Researcher: The surface this minibinder covers combines a hydrophobic helical patch, a long charged loop and an arginine-rich helix. It belongs to translation initiation factor 2 subunit beta from an unclassified Candidatus Bathyarchaeota archaeon.

Target sequence: MLNLEDWAHLKELPYSLLDKVKYLLSPQYFPEEPMASSSYEEMLRRALTLLPKKPVKSERFMIPSADTVIVGNRTIIRNFKTIASTLNRKPEHLLRFLCKEAGSAGSLRDDMAEIHGKFSRSQVNRFIRRYVQSYVICPVCKRPDTHLEKHERILYIVCDACGARSPVITR

Starting binder: PPPGNSVLKSESAREVMRILLEMARNGHPALKVLKRFANYFSDDDFEEMLDRLEDYEDWLRAQQ

Folding the sequences together gives this model.
């Protein structure tokens, strides 16, 4: 079956249906050679040739990936304190957010967090990225060098890079 | 057909993403490679590539 994401892209192009089908069936979607012939070095070299000539950013904030293990009906995040430390945030605040996003409860144990329910690494990372956008990224300059301040029961993101003070909007 | 809301916008992101998915299928460290290329993609494309690649790797693990 055709990849729906590629079909959506082709829908925007002024091609006939037959041409769109031929494009989707071309070797870039369905390699004719066996997968076993694809060495890591060869694939990396091909990826490098497909990059833009210049980077679009000089640097990018990178969040450590969650090291998740599912044990029974629980999800353990083994590097949780490292993630919170990288974000310069209290583990308790991060865990509260993850539990809200997951619709579940959780607790801290040593350097780890436990959340009730089975959540994949990608789901946990998605929750963490939402936390970063809501509580860590300065809305003015988009830098992550921020801390939280509470004033009159309103939580503010205070940017250490640009000095902006922006209220956190939570729902 | 569903809306194309999650389509990668740049051609280079789409082409590199296909190779990253191939790397993951072959057991190669595709996420490590994507992170090395992070600065070559827009914020929107990079976030989408991360999300899709993480989902795919998790799906592959579940098949074993």
């Amino acid at each position: 079956m055709l990849n729906l994401e590629d079909w959506a892209h082709l829908k925007e192009l002024p091609y006939s249906l037959l041409d769109k089908v031929k494009y989707l069936l071309s070797p870039q979607y369905f390699p004719e050679e066996p997968m076993a012939s694809s060495s890591y070095e060869e694939m990396l070299r091909r990826a490098l040739t497909l990059l833009p000539k210049k980077p679009v950013k000089s640097e990018r904030f990178m969040i450590p990936s969650a090291d998740t293990v599912i044990v029974g009906n629980r999800t353990i995040i083994r590097n949780f304190k490292t993630i919170a430390s990288t974000l310069n945030r209290k583990p308790e605040h991060l865990l509260r957010f993850l539990c809200k996003e997951a619709g579940s409860a959780g607790s801290l144990r040593d350097d780890m967090a436990e959340i009730h329910g089975k959540f994949s690494r990608s789901q946990v990372n998605r929750f963490i990225r939402r936390y970063v956008q809501s509580y860590v990224i300065c809305p003015v300059c988009k830098r992550p060098d921020t801390h939280l301040e509470k004033h009159e029961r309103i939580l503010y993101i205070v940017c250490d890079a640009c000095g902006a003070r922006s209220p956190v909007i939570t729902r | 057909p569903p809306p194309g809301n999650s389509v990668l916008k740049s051609e280079s992101a789409r082409e590199v993403m296909r190779i990253l998915l191939e790397m993951a299928r072959n057991g190669h460290p595709a996420l490590k490679v994507l992170k090395r290329f992070a600065n070559y993609f827009s914020d929107d494309d990079f976030e989408e590539m991360l999300d899709r690649l993480e989902d795919y790797e998790d799906w592959l693990r579940a098949q074993q």

Modeller: All structures and binding effects here are computed, not measured. Mutated residues always belong to the binder, and the partners they touch belong to the target.

Researcher: What happens with methionine in place of Ile19 and glutamine in place of Met23? Both sit in helix 1, against Met43 and its neighbours.

Modeller: Computed binding drops sharply, with no reliable placement of the binder. A polar glutamine probably suits this greasy patch badly, though either mutation could be responsible.

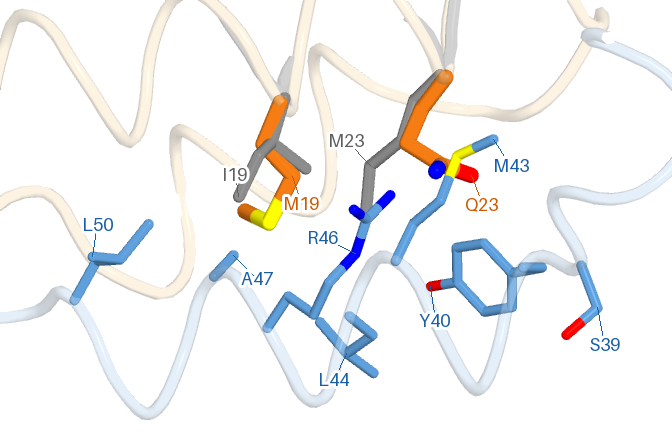
Methionine at 19 and glutamine at 23, overlaid on the earlier pose near Met43, with old side chains gray, new ones orange and target residues blue. These views use one predicted model apiece and draw its polar contacts as dashes; the discussion ignores those that don't recur across predictions.

Researcher: In helix 3, Phe46 lies against Arg60 and Met62, while Glu54 and Glu57 pair with Arg129 and Arg121. What about aspartate, histidine and valine in their respective places?

Modeller: That is expected to hurt badly, and the binding mode becomes uncertain. Losing an aromatic contact and the salt bridges together may be too much.

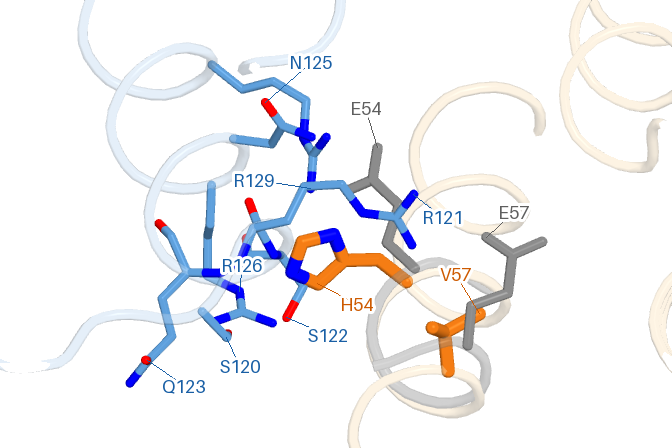
Histidine at 54 and valine at 57, overlaid on the earlier pose near Arg121 and Arg129.

Researcher: And serine in place of Tyr40, with lysine in place of Leu50? The helix 2 tyrosine rests on Leu51, Pro52, Lys54 and Pro55; the leucine grazes Arg129.

Modeller: This is a poorer predicted binder. Serine reaches only Pro52, and lysine puts positive charge beside Arg129. Lost packing and repulsion could both contribute.

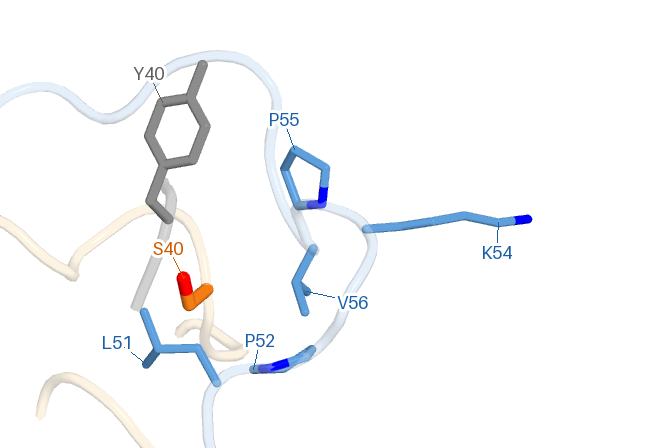
Serine at 40 near the target's Leu51, Pro52 and Pro55.

Researcher: Next come glutamate in place of Phe41, asparagine in place of Arg52 and aspartate in place of Glu57. The loop phenylalanine touches Leu51, Arg52 lacks a steady partner, and Glu57 pairs with Arg121.

Modeller: The set is predicted to be very damaging, leaving no dependable pose. I suspect the charge introduced beside hydrophobic Leu51.

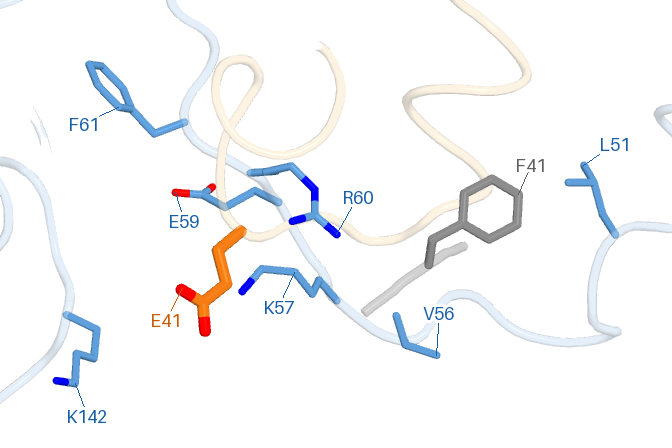
Glutamate at 41, overlaid on the earlier pose near Leu51 and Arg60.

Researcher: How about leucine in place of Val7, a loop residue without steady contacts, plus phenylalanine in place of Tyr40 and tyrosine in place of Leu50?

Modeller: Computed binding falls steeply. Phenylalanine keeps the tyrosine's partners, but the binder shifts and its Glu54 trades Arg129 for Arg121. Bulk at 50 may disturb helix 3, although the contacts don't settle it.

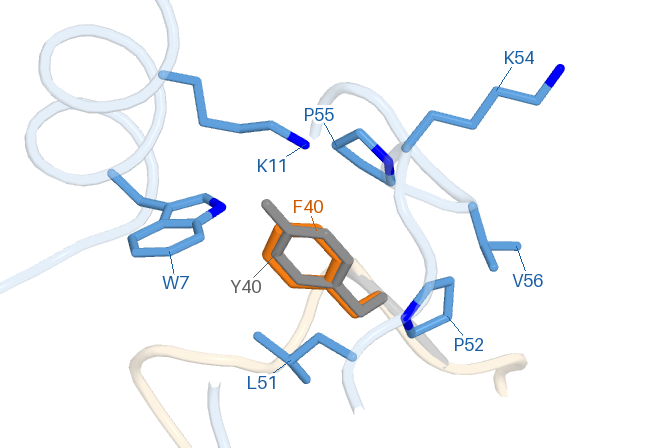
Phenylalanine at 40 near Leu51 and Pro55, with the old binder overlaid on the new pose.

Researcher: Consider lysine in place of Arg25, tyrosine in place of His28 and arginine in place of Glu47. Arg25 has no steady partner, loop residue His28 hydrogen-bonds to the target's Tyr40 backbone, and Glu47 brushes Arg129.

Modeller: The combination is computed to be unfavorable. In a shifted pose, tyrosine adds Ser39 but lacks that hydrogen bond. Arginine finds no partner, plausibly repelled by Arg129.

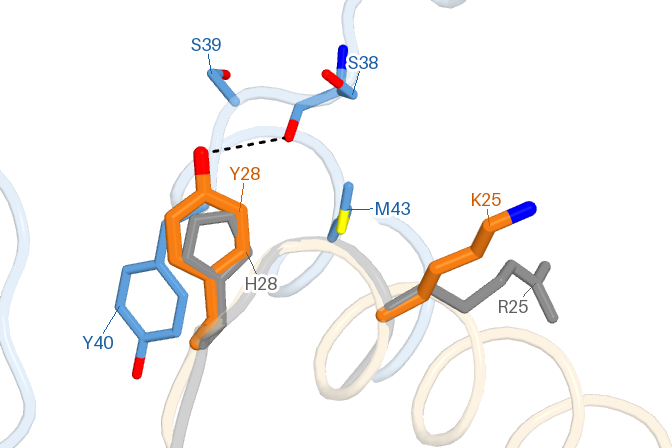
Tyrosine at 28 and lysine at 25 near the target's Tyr40 and Met43, with the old binder overlaid on the new pose.

Researcher: What of glutamate in place of Lys32, which makes no steady contact from helix 2, and aspartate in place of Glu57, the partner of Arg121?

Modeller: They are expected to help, and this becomes the current lead. The pose shifts, aspartate keeps the salt bridge, and the binder's Asp58 now packs against Arg121. Glu32 has no steady partner, but extra negative charge may suit this basic surface.

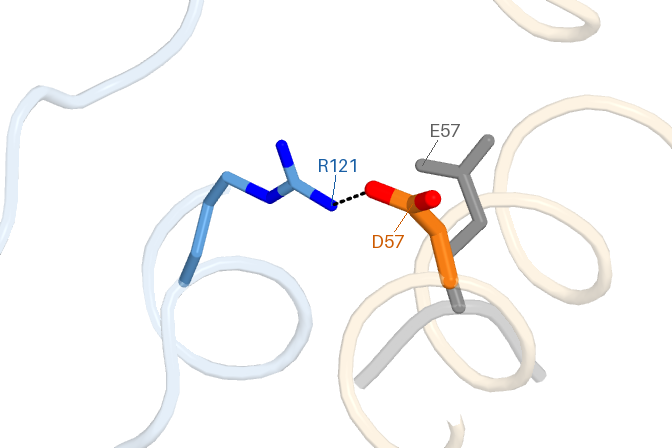
Aspartate at 57 beside the target's Arg121.

Researcher: Now take tryptophan in place of both Glu15 and His28, with aspartate in place of Ile19. Glu15 touches Leu50, while the others meet Met43 and its neighbours.

Modeller: That is a far poorer predicted binder. Both tryptophans make contact and aspartate pairs with Arg46, but the binder moves and its Met23 loses the target's Tyr40 and Leu44. A salt bridge seemingly cannot replace hydrophobic packing here.

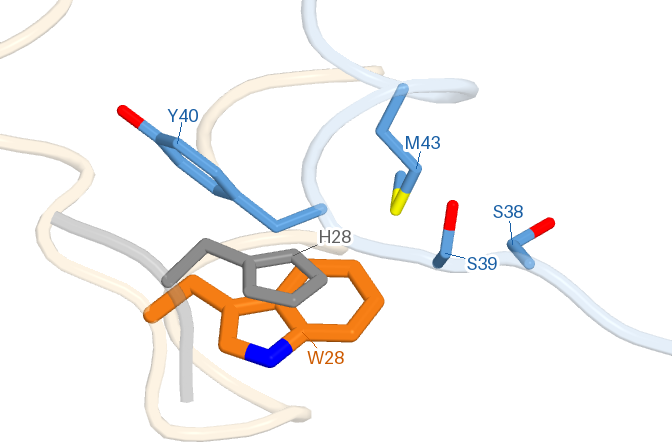
Tryptophan at 28 near the target's Ser39, Tyr40 and Met43.

Researcher: And isoleucine in place of Val16, tyrosine in place of His28 and glutamate in place of Asp51? Val16 touches Leu50, His28 touches the target's Tyr40 and Met43, and Asp51 bridges Arg126 and Arg129.

Modeller: Computed binding goes up, and all three enter the current lead. Isoleucine adds Leu51, tyrosine adds Pro31, Met35 and Ser39, and glutamate keeps both bridges while packing against Arg129. Broader coverage probably helps. Tyr28 also appeared in a losing round, so its own share is unclear.

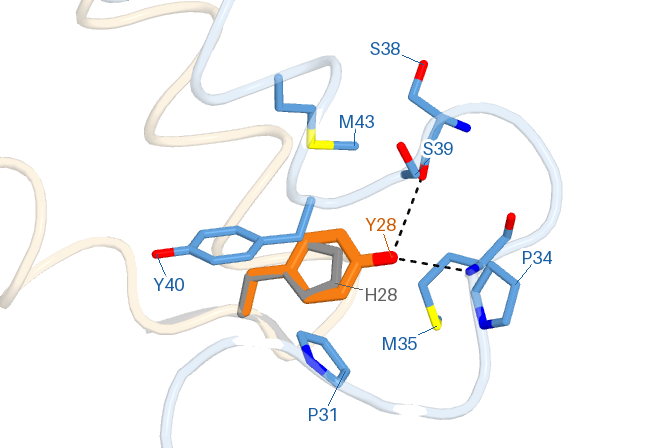
Tyrosine at 28 near Pro31, Met35 and Met43, with the old binder overlaid on the new pose.

Researcher: What about tyrosine in place of both Glu15 and Leu50, with serine in place of Ala38? Glu15 touches the target's Leu50, the binder's Leu50 grazes Arg129, and Ala38's backbone bonds to Arg60.

Modeller: These are predicted to be strongly damaging. All three make contacts, but the binder's Asn39 loses Glu59 and its bond to the Arg60 backbone. Serine may crowd the loop, though Tyr50 also recurs from an earlier large loss.

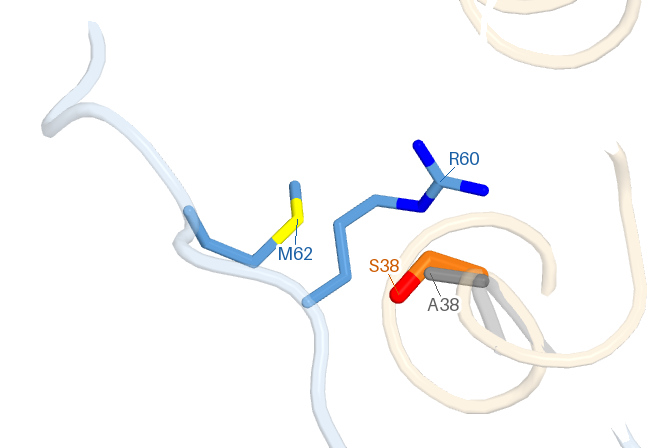
Serine at 38 beside the target's Arg60 and Met62.

Researcher: Suppose we have tyrosine in place of Ser12, and aspartate in place of both Leu31 and Tyr40. The first two hardly reach the target; Tyr40 lies between Leu17 and the loop around Pro52.

Modeller: Computed binding goes down heavily, and no trustworthy pose emerges. Exchanging a well-packed ring for a small charge is the likeliest cause.

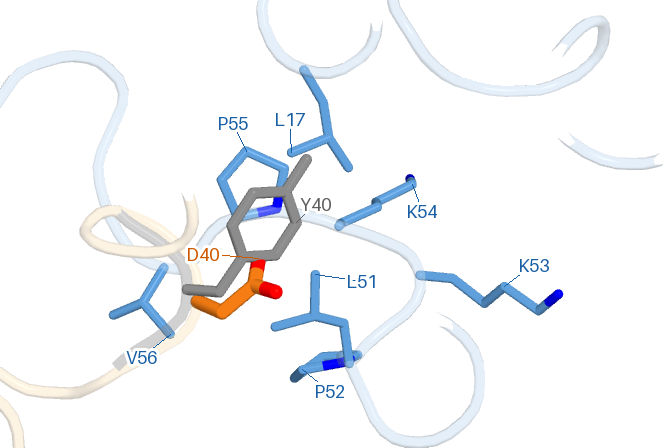
Aspartate at 40, overlaid on the earlier pose near Leu17, Leu51 and Pro52.

Researcher: Helix 3 could take tryptophan in place of Asp43, aspartate in place of Phe46 and asparagine in place of Asp58. The aspartates pair with Lys57, Arg60 and Arg121; Phe46 covers Arg60 and Met62.

Modeller: This is expected to hurt severely, and the binder's position is unresolved. Salt bridges and aromatic packing again go together, so neither can be singled out.

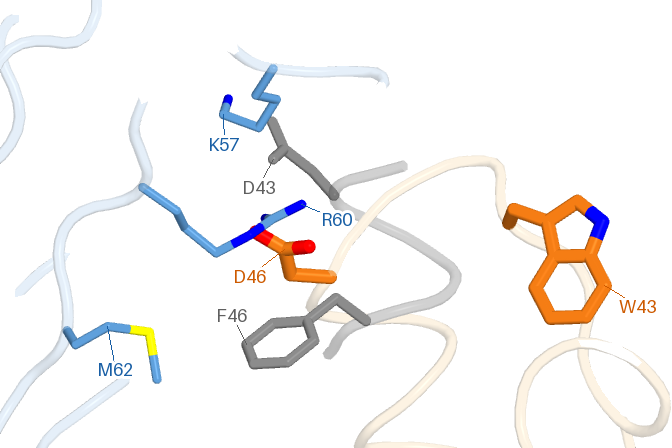
Tryptophan at 43 and aspartate at 46, overlaid on the earlier pose near Lys57, Arg60 and Met62.

Researcher: How do asparagine in place of Glu15, arginine in place of Tyr28 and glutamate in place of Asp43 fare? The old residues meet Leu50, the patch around Met43, and Lys57 with Arg60, respectively.

Modeller: They are computed to be unfavorable. Positions 15 and 43 keep their partners, but arginine touches only the target's Tyr40, suggesting that the ring's wider coverage matters.

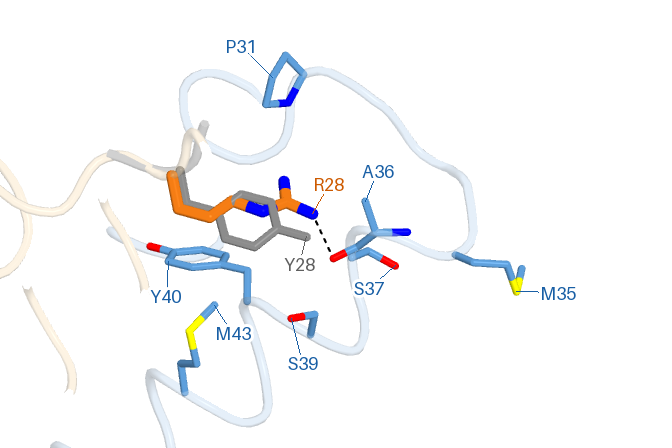
Arginine at 28 near the target's Met35, Tyr40 and Met43.

Researcher: Next are glutamine in place of Glu32, aspartate in place of Phe37 and leucine in place of Arg61. Glu32 now touches Tyr29, Phe37 nestles among Leu17, Leu44, Leu48 and Leu51, and Arg61 sits near Arg121.

Modeller: Predicted binding is much weaker. The pose shifts, glutamine and leucine lack partners, and aspartate retains only Leu51. Putting charge among leucines probably outweighs any relief of repulsion at 61.

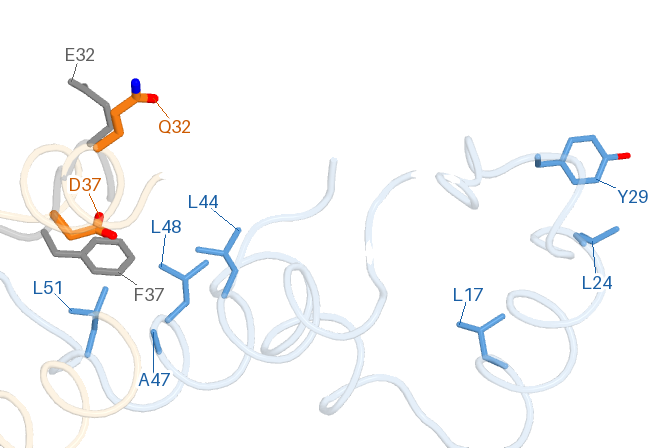
Aspartate at 37 and glutamine at 32 near Tyr29, Leu44 and Leu51.

Researcher: And alanine in place of Glu15, arginine in place of Asn26 and glutamate in place of Asp57? Glu15 touches Leu50, Asn26 skims Met35 and Met43, and Asp57 pairs with Arg121.

Modeller: The set is predicted to be advantageous and becomes the current lead. Alanine still meets Leu50, arginine lies against Met43, and the restored glutamate keeps its bridge. Better packing along helix 1 is plausible, but no mutation is isolated.

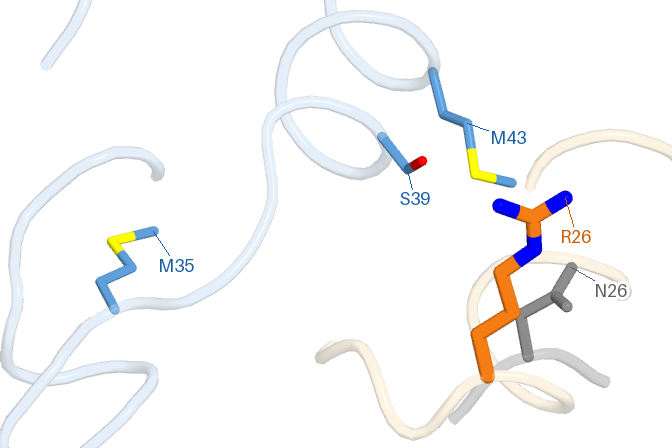
Arginine at 26 near the target's Met35, Ser39 and Met43.

Researcher: What about leucine in place of Asn39, aspartate in place of Glu47 and lysine in place of Glu54? Asn39 hydrogen-bonds along the target's loop, Glu47 pairs with Arg129, and Glu54 bonds to Asn125.

Modeller: They are computed to be highly unfavorable. Aspartate keeps its bridge, but leucine loses the bond to the Arg60 backbone, lysine makes only glancing contact, and the binder's Glu51 loses its bridges. Positive charge probably unsettles this arginine-facing side.

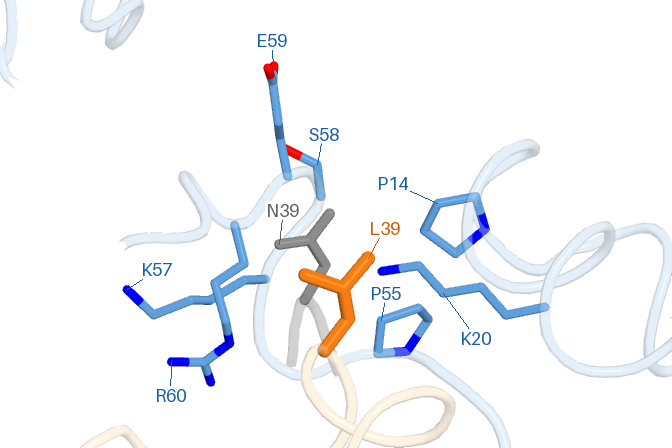
Leucine at 39 beside the target's Lys57, Glu59 and Arg60.

Researcher: Take isoleucine in place of Ala15, which touches Leu50, and arginine in place of Glu32, which touches Tyr29.

Modeller: Computed binding falls a long way. Isoleucine still meets Leu50, but the pose shifts, arginine merely brushes Leu18, and the binder's Ser12 leaves Pro52. The charge reversal may matter, though the contacts explain little of so large a drop.

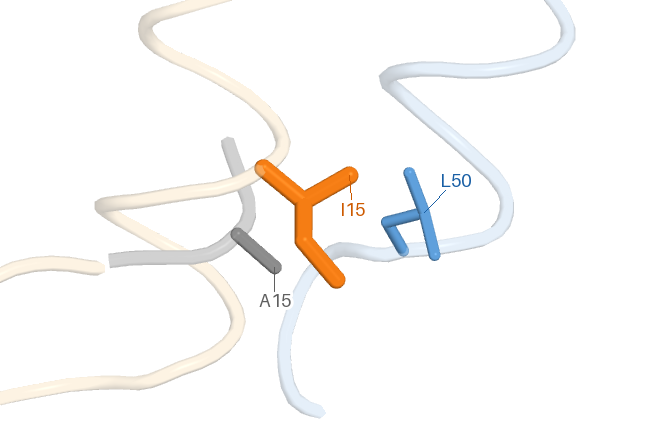
Isoleucine at 15 beside the target's Leu50.

Researcher: How about aspartate in place of Met23 and lysine in place of Glu47? Met23 packs against the target's Tyr40, Met43 and Leu44, and Glu47 pairs with Arg129.

Modeller: This is a much poorer predicted binder. Aspartate keeps only a hydrogen bond to that tyrosine, lysine has no partner, and helix 1 shifts along the target. Both mutations appear to mismatch their surroundings.

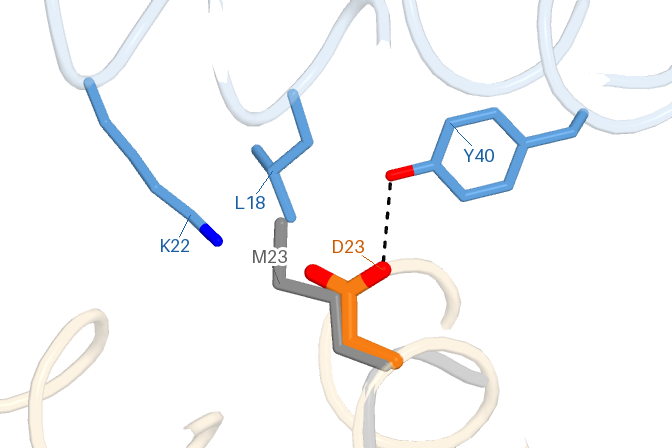
Aspartate at 23 near the target's Tyr40, with the old binder overlaid on the new pose.

Researcher: And glutamine in place of Ser12, tyrosine in place of Met23 and isoleucine in place of Phe37? Ser12 touches Pro52, and the others fill the hydrophobic patch around Leu44.

Modeller: That is expected to hurt greatly. Glutamine keeps Pro52, but the binder moves, tyrosine lands on Phe30, and isoleucine has no steady contact. Shape seems to matter as well as hydrophobicity.

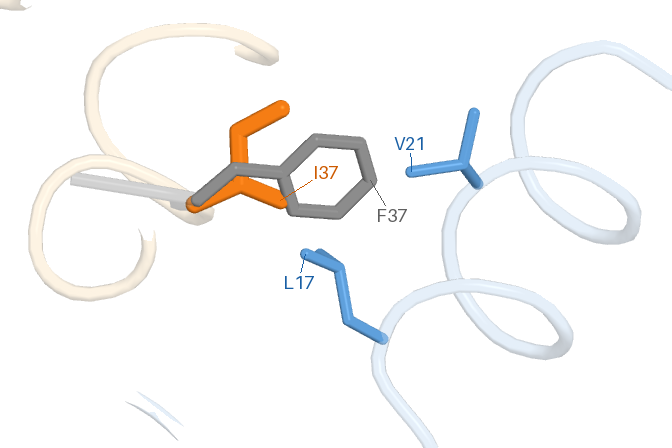
Isoleucine at 37 near Leu17 and Val21, with the old binder overlaid on the new pose.

Researcher: Which design comes out best, and what does this target want?

Modeller: The best carries Ala15, Ile16, Arg26, Tyr28, Glu32 and Glu51. It is a far better predicted binder than the start, with a confidently modelled interface.

Final binder: PPPGNSVLKSESARAIMRILLEMARRGYPALEVLKRFANYFSDDDFEEMLERLEDYEDWLRAQQ

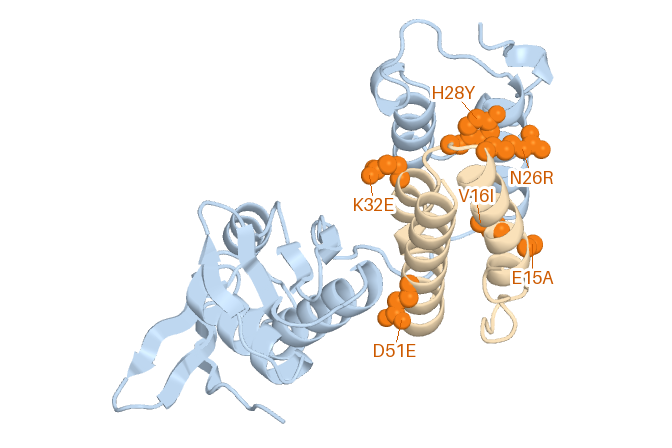
The final complex, with the target pale blue, the binder pale orange and side chains that differ from the start as orange spheres.

Modeller: The predictions favor well-fitted hydrophobic side chains on the helical patch: the binder's Ile16, Ile19, Met23 and Phe37, bordered by Tyr28 and a small Ala15. Along the target's loop, they favor the binder's aromatic Tyr40, Phe41 and Phe46, with Asn39 for hydrogen bonds and Asp43 for salt bridges. Facing the arginine-rich helix, they favor acids at binder positions 47, 51, 54, 57 and 58, with either acid workable at 57.

Because mutations came in groups, individual effects remain inferences. The patterns to avoid are acids at 19, 23, 37, 40, 41 or 46, positive charge at 32, 47, 50 or 54, and bulky residues at 15 or 50.